Mutating a minibinder against a CBS domain-containing protein from Chloroflexota

The starting design was an 85-residue minibinder that sat against a mostly helical surface of its target, a CBS domain-containing protein from Chloroflexota. All structures and binding effects here were predicted from computer-generated interfaces, and none was measured.

Target sequence (possibly one domain of the protein): MKLELVKNWMTHDVITITPETTLPEAHKLMADYRIRRLPVVKNGHLVGIVTRGDIRGAEASDATSLSVWELNYLLSNLKIKEIMTHHPIVISQEANIDEAAQLMLENKISGLPVVDYHGELVGIITESDIFRIVVQAWREVSADNVM

Starting binder: QLRLFEGVVDDPELRARFRRYLEEFNAIMEDFDDDDDDDINARFGAIGMTRSEFAYLAVILFKAHSGQISPETAQEQIRELIERQ

Predicted structure:
Amino acid sequence: MKLELVKNWMTHDVITITPETTLPEAHKLMADYRIRRLPVVKNGHLVGIVTRGDIRGAEASDATSLSVWELNYLLSNLKIKEIMTHHPIVISQEANIDEAAQLMLENKISGLPVVDYHGELVGIITESDIFRIVVQAWREVSADNVM
Amino acid sequence: QLRLFEGVVDDPELRARFRRYLEEFNAIMEDFDDDDDDDINARFGAIGMTRSEFAYLAVILFKAHSGQISPETAQEQIRELIERQ
């Protein structure tokens, strides 16, 4: 078994939204499931990704310039397609985890949608997943080597 | 089980510094779900290794594990990274 493959470390049960999902709906999903990013899927295809930072940035920007009524109206009607990252950087589930870590480092992003060879979303891998792999491996070395 | 550190952390001084970083990092990761990226980056500053530096460390370990670089090369690169602290 090739333990270094993305599919062996990714989160498989990915919660997704659509481009027509509203900002408040996406924000609630992130809070309810304690997640920081949502892949955006349309007609079975990955079309974007939105982060909690993207949502908070959009909320804060509008809040400083608008009346309460204007803000409420805009947020209630704001669609994720308007704030999401279009054409997100993705990784194959068959890729090596070093490639995932490199992409996140180079592009200054903390999570990658994972796709199969058809381009269908099959998971998500994050910087925290990468870091937990390193910590787990270190614990095993430390248990073998009394220091 | 990934043997990421095989042949890479043979130097006792390097190993001791790794233990310190990883123990502090594990404590940070316990709070990771609640915070935005800016807050997490401030927490990394307290341990003397930035989030990006730790990500780079992970890349080195994974490349050594896959045979893309030798364990000796990996240890040298890690030492250089840590000595810049």

Binder helix 1 ran along the target from W138 to S128, and binder F25, M29, F44, F54 and A55 gathered around target F131. On helix 3, binder F62 lay among target I97, A101, I130, I133 and V134. Salt bridges joined binder D37 to target R36 and binder R51 to target E127. Each mutant was made from, and compared with, the best design up to that point, called the parent sequence.

1. For F32→W, the model expected binding to rise. In helix 1, the phenylalanine had rested on target S128, and the tryptophan kept that contact while also reaching target F131. The larger ring probably helped by covering more of this aromatic patch. W32 was carried forward.

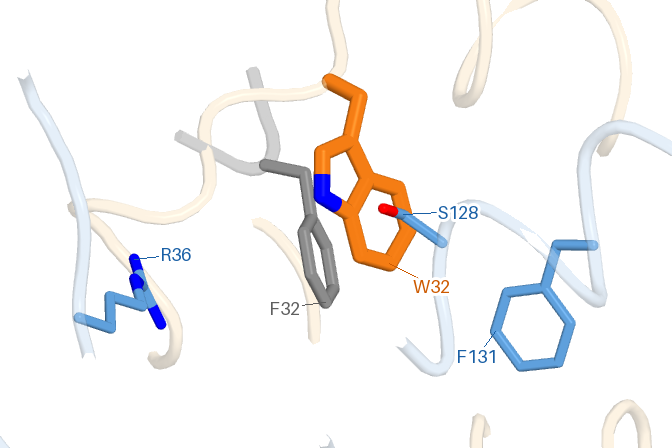
F32→W beside target R36, S128 and F131, with the old side chain gray, the new one orange and target residues blue. Throughout, dashed lines are the polar contacts of just the one model drawn; some don't hold up in repeat predictions, and the text doesn't count them.

2. The F5→H/M29→F mutant showed far poorer predicted binding and was dropped. Binder F5, in the N-terminal loop, had touched target A137, W138 and V141, while M29 in helix 1 lay against target F131 and V135. The mutant could not be placed reliably on the target. A more polar ring at 5 or a rigid one at 29 might have been responsible.

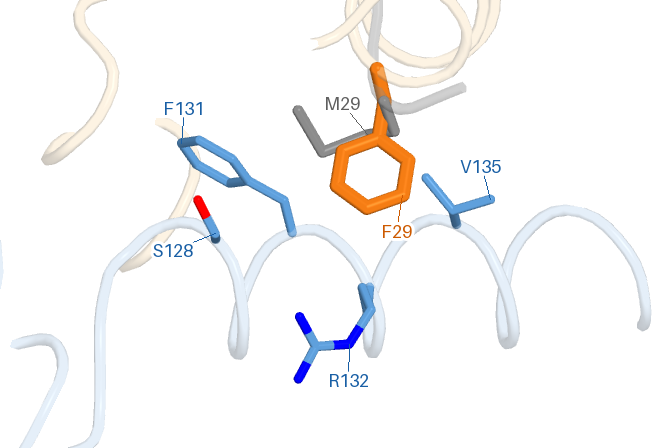
M29→F with target S128, F131, R132 and V135.

3. For R19→A/E23→D, predicted binding was on par with that of the parent sequence, which was retained. Both sites were in helix 1. Binder R19 had only grazed target W138 and S142, whereas alanine settled against W138. Binder E23 had no lasting contact, and aspartate just brushed the same tryptophan, so neither long side chain seemed to have contributed much.

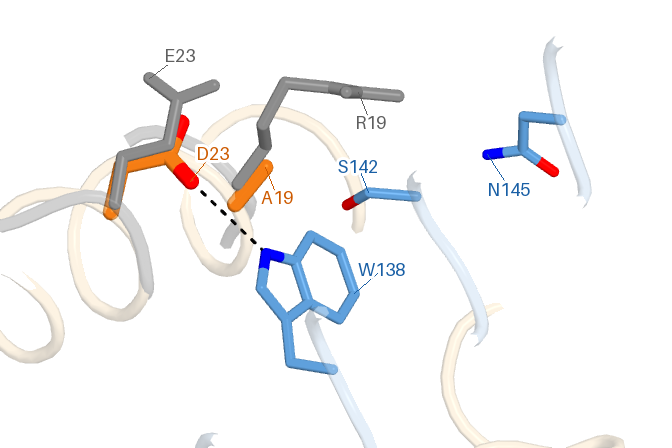
R19→A/E23→D with target W138, S142 and N145.

4. With L4→Y/F5→M/D35→E/V59→L, the predicted affinity fell sharply, and nothing was kept. Binder loop residues L4 and F5 had covered a hydrophobic stretch including target V134, A137 and W138. Loop residue D35 had made backbone hydrogen bonds with target R36 and R52, and V59 in helix 3 had fitted against target A101 and Q102. Three side chains grew, so crowding was plausible, but there was no trustworthy pose to check.

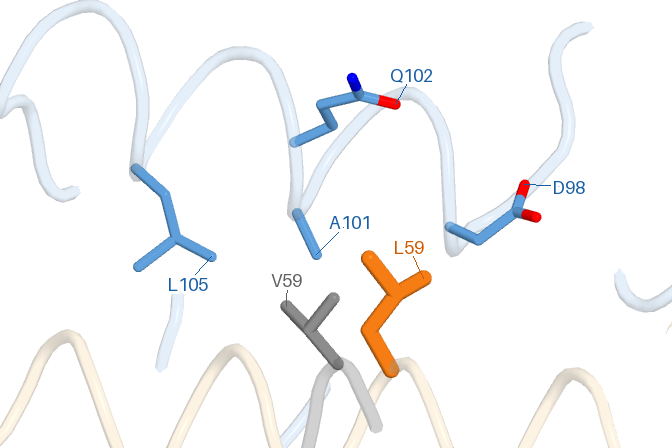
V59→L with target D98, A101, Q102 and L105.

5. For F62→N, the model expected binding to fall steeply, so F62 stayed. This helix 3 ring had contacted target I97, D98, A101, I130, I133 and V134, and with asparagine no convincing complex emerged. As a single mutation, this tied the loss to position 62. A small polar amide was probably a poor match for such a greasy pocket, where it would shed water with few hydrogen bonds in return.

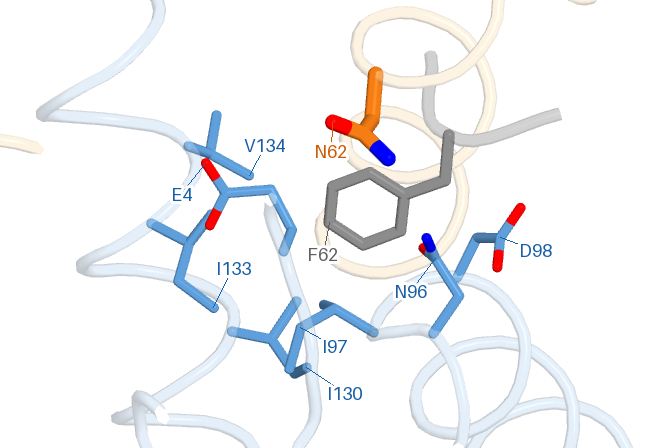
F62→N with target I97, D98, I130, I133 and V134.

6. The Q1→S/N26→A mutant showed better predicted binding and became the parent sequence. The binder's first residue only skimmed the target in either form. In helix 1, alanine kept the contact with target V135 but gave up asparagine's hydrogen bond to target R139. Binder F25, E30 and H65 gained contacts with target V134, R139 and K2, respectively, while binder F5 left target V141 and binder D35 lost its backbone bond with target R36. Alanine's preference for helices may have helped, though it was not tested alone.

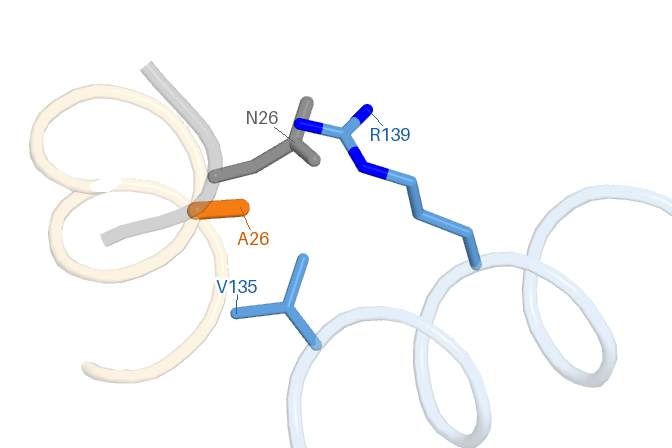
N26→A with target V135 and R139.

7. For Q68→K/I78→V, binding was expected to be stronger than the parent sequence's, and both mutations were kept. Binder loop residue Q68 had hydrogen-bonded to target D98, whereas lysine lay against D98 and formed salt bridges with both it and target E99. Elsewhere, binder L2 picked up target L3 and binder H65 left target K2. Charge pairing was the likelier explanation, since position 78 in helix 4 stayed off the interface, but an indirect effect of the valine could not be excluded.

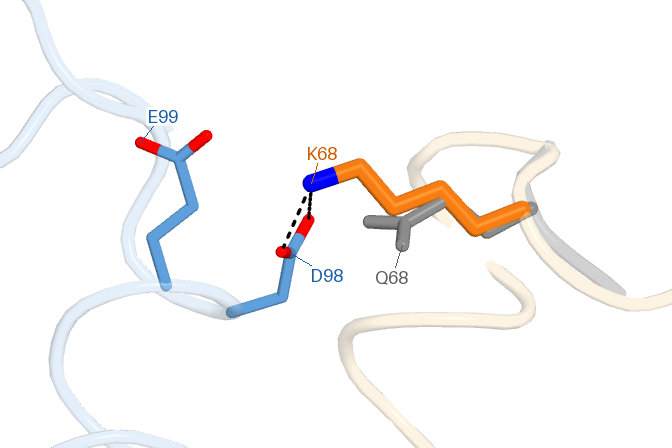
Q68→K with target D98 and E99.

8. With L22→V/F62→L, the computed affinity fell, and the pair was discarded. Valine in helix 1 still touched target W138. Leucine at 62 held on to target I97 and D98 but no longer reached A101, I130, I133 or V134. Binder L2 also lost target L3 and W9, and binder F25 lost target V134. Two smaller side chains may have loosened the packing, but their shares of the loss could not be separated.

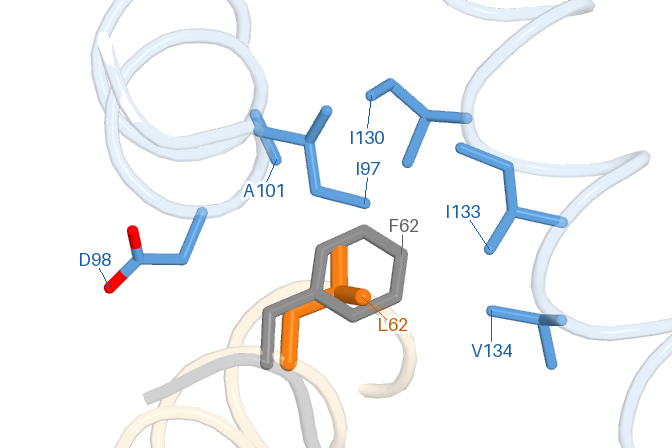
F62→L with target I97, D98, A101, I130, I133 and V134.

9. For T50→P, the model expected binding to hold. Neither residue at this binder loop position made a stable contact with the target, and the loop apparently accommodated proline's restricted backbone. The parent sequence kept T50.

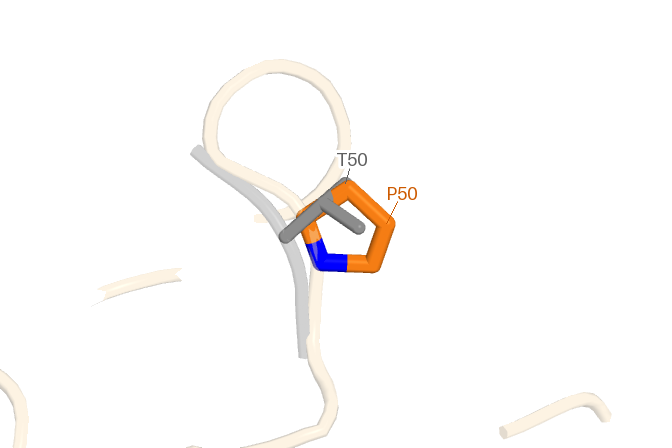
T50→P, with no target residue near enough to be drawn.

10. The F62→R/S66→L mutant showed much poorer predicted binding and was rejected. In helix 3, F62 had filled the hydrophobic pocket and S66 had hydrogen-bonded to target D98. No dependable pose was found for the mutant. Burying a charge among isoleucines would be costly, consistent with the asparagine result, although leucine also removed the hydroxyl at 66.

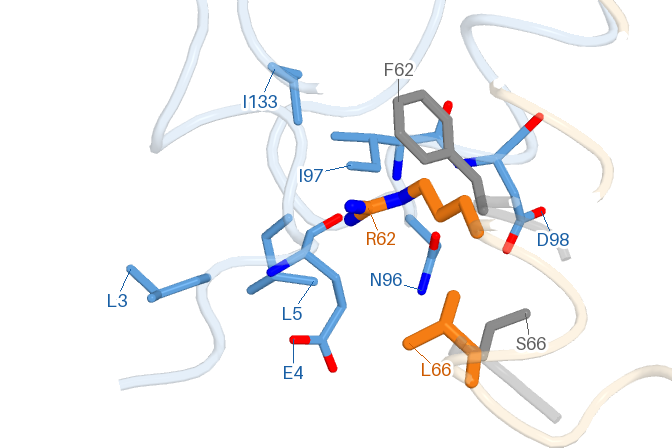
F62→R/S66→L overlaid on the parent sequence's pose, with target N96, I97, D98 and I133.

11. For L22→Q/S66→R, modelled binding was far weaker than that of the parent sequence, which stayed in place. Glutamine still lay on target W138 and added a hydrogen bond to its backbone. Arginine replaced serine's hydrogen bond to target D98 with a salt bridge and also touched target N96. Meanwhile, binder S1 lost its bond to target E140, and binder L2 came off target L3 and E4. The new polar contacts may not have repaid those losses or the removal of a hydrophobic neighbor for target W138.

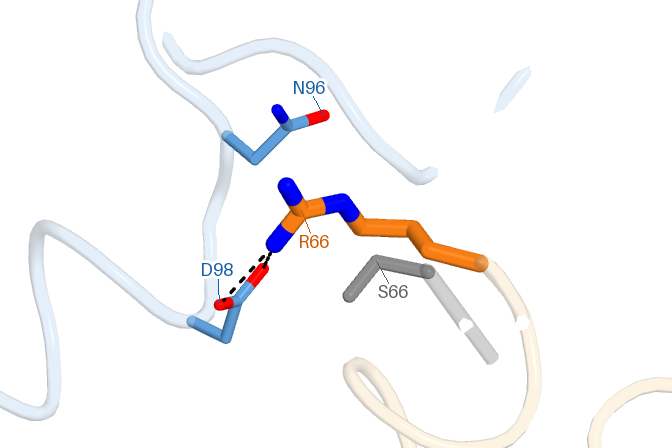
S66→R with target N96 and D98.

12. With S1→T/E23→F/A55→S/A58→K, the predicted affinity dropped heavily, and none was adopted. Binder S1 and E23 had hydrogen-bonded to target E140 and W138, respectively. In helix 3, A55 had sat against target F131, and A58 had lightly touched target I130 and V134. Putting a hydroxyl and a long charged chain by that hydrophobic surface was a plausible cause, but the mutant's placement was too uncertain to tell.

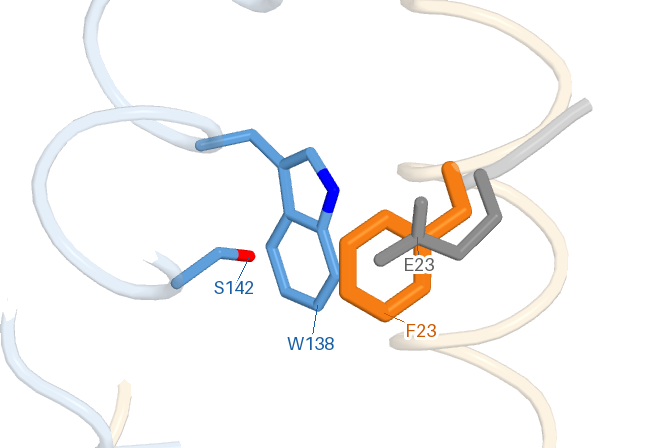
E23→F overlaid on the parent sequence's pose, with target W138 and S142.

13. For M29→L, the model expected binding to stay about level, so M29 remained. Leucine kept methionine's contacts with target F131, R132 and V135, adding target S128 and a backbone hydrogen bond with R132, while binder F25 lost target V134. Either aliphatic side chain seemed to serve, and the extra contacts brought no clear predicted benefit.

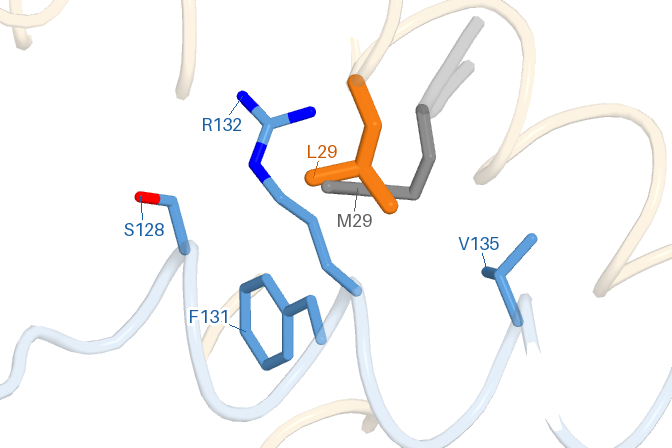
M29→L with target S128, F131, R132 and V135.

14. The L4→F/E23→Q/D34→E/A55→R mutant showed far poorer computed binding and was set aside. Binder residue 4 shifted from target V134 to I133, residue 23 lost its hydrogen bond to target W138, and residue 34 in helix 1 gained one to target S128. Arginine at 55 kept target F131 and added a salt bridge with target E127 and a bond to the backbone of target M104. However, binder L2 changed partners, and binder S1 and S66 lost their bonds to target E140 and D98. The bulkier residues may have disturbed the wider fit.

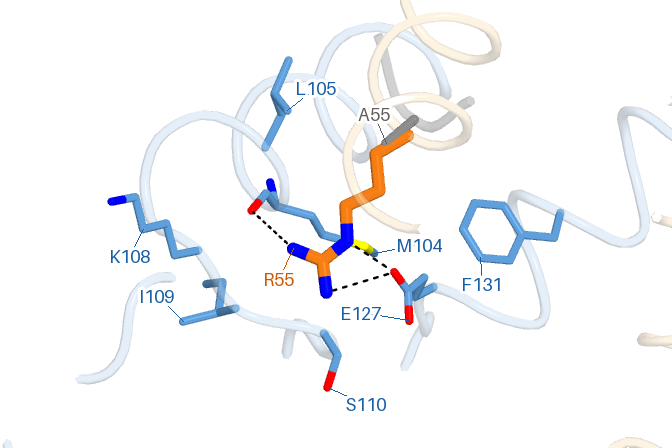
A55→R with target M104, L105, E127 and F131.

15. For E24→G/F25→A/D31→V/F62→L, binding was predicted to be stronger than the parent sequence's, and all four were carried forward. Helix 1 positions 24 and 31 had no persistent target contact before or after. Binder F25 had lain against target F131, V134 and V135, whereas alanine only grazed V135. Leucine at 62 again kept just target I97 and D98. Binder D35 lost a salt bridge with target R52, and binder L61 left target V134. The contacts did not explain the gain, but comparison with mutant 8 suggested that the outcome with leucine depended on its accompanying mutations.

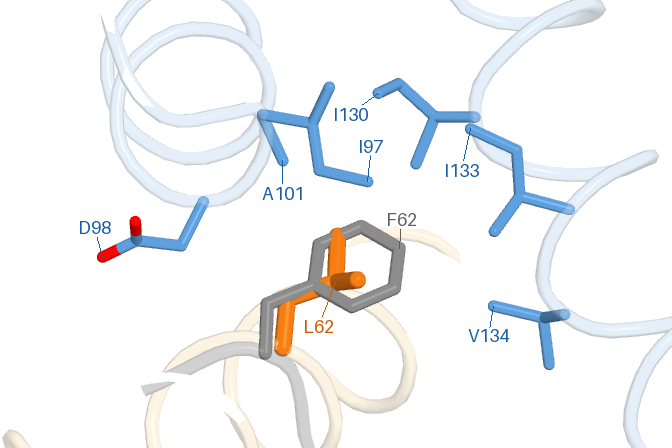
F62→L among target I97, D98, A101, I130, I133 and V134.

16. With D33→M/K68→L, the predicted affinity fell a long way, and the parent sequence stood. Binder D33 in helix 1 had formed a salt bridge with target R132, while methionine leaned on target R36 instead. Leucine at 68 scarcely reached target D98 and lost the salt bridges to D98 and E99. Binder L2 also left target L3. Removing complementary charges at two separate sites was the likely cause.

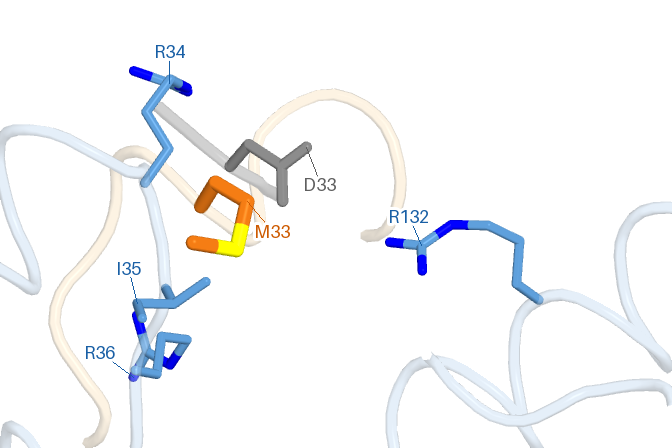
D33→M with target R34, I35, R36 and R132.

The best design overall was mutant 15, which had a confidently modelled interface and far better predicted binding than the start. It carried Q1→S/E24→G/F25→A/N26→A/D31→V/F32→W/F62→L/Q68→K/I78→V.

Final binder: SLRLFEGVVDDPELRARFRRYLEGAAAIMEVWDDDDDDDINARFGAIGMTRSEFAYLAVILLKAHSGKISPETAQEQVRELIERQ

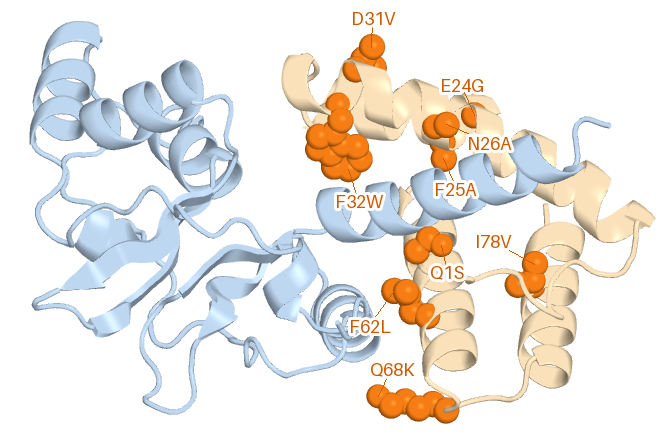
The final complex, with the target pale blue, the binder pale orange and side chains that differ from the start as orange spheres.

Taken together, the predictions favored hydrophobic coverage of the target helix bearing F131, V135 and W138. Binder W32, M29, F44, F54 and A55 surrounded F131, with tryptophan preferred to phenylalanine at 32, and methionine and leucine about equal at 29. Binder A26 met V135, and binder F5, F18 and L22 covered W138. Binder position 62, beside target I97, called for a hydrophobic residue: phenylalanine or, in a suitable background, leucine.

Around that core, the predictions favored matching charges: lysine at binder 68 for target D98 and E99, arginine at 51 for target E127, and acidic residues at 30, 33, 34 and 37 for target R139, R132, R34 and R36, respectively. The clearest thing to avoid was a polar residue at binder 62. On the weaker evidence of combined mutations, they also disfavored polar replacements at binder 22, 55 and 58, and hydrophobic replacements for the charges at 33 and 68.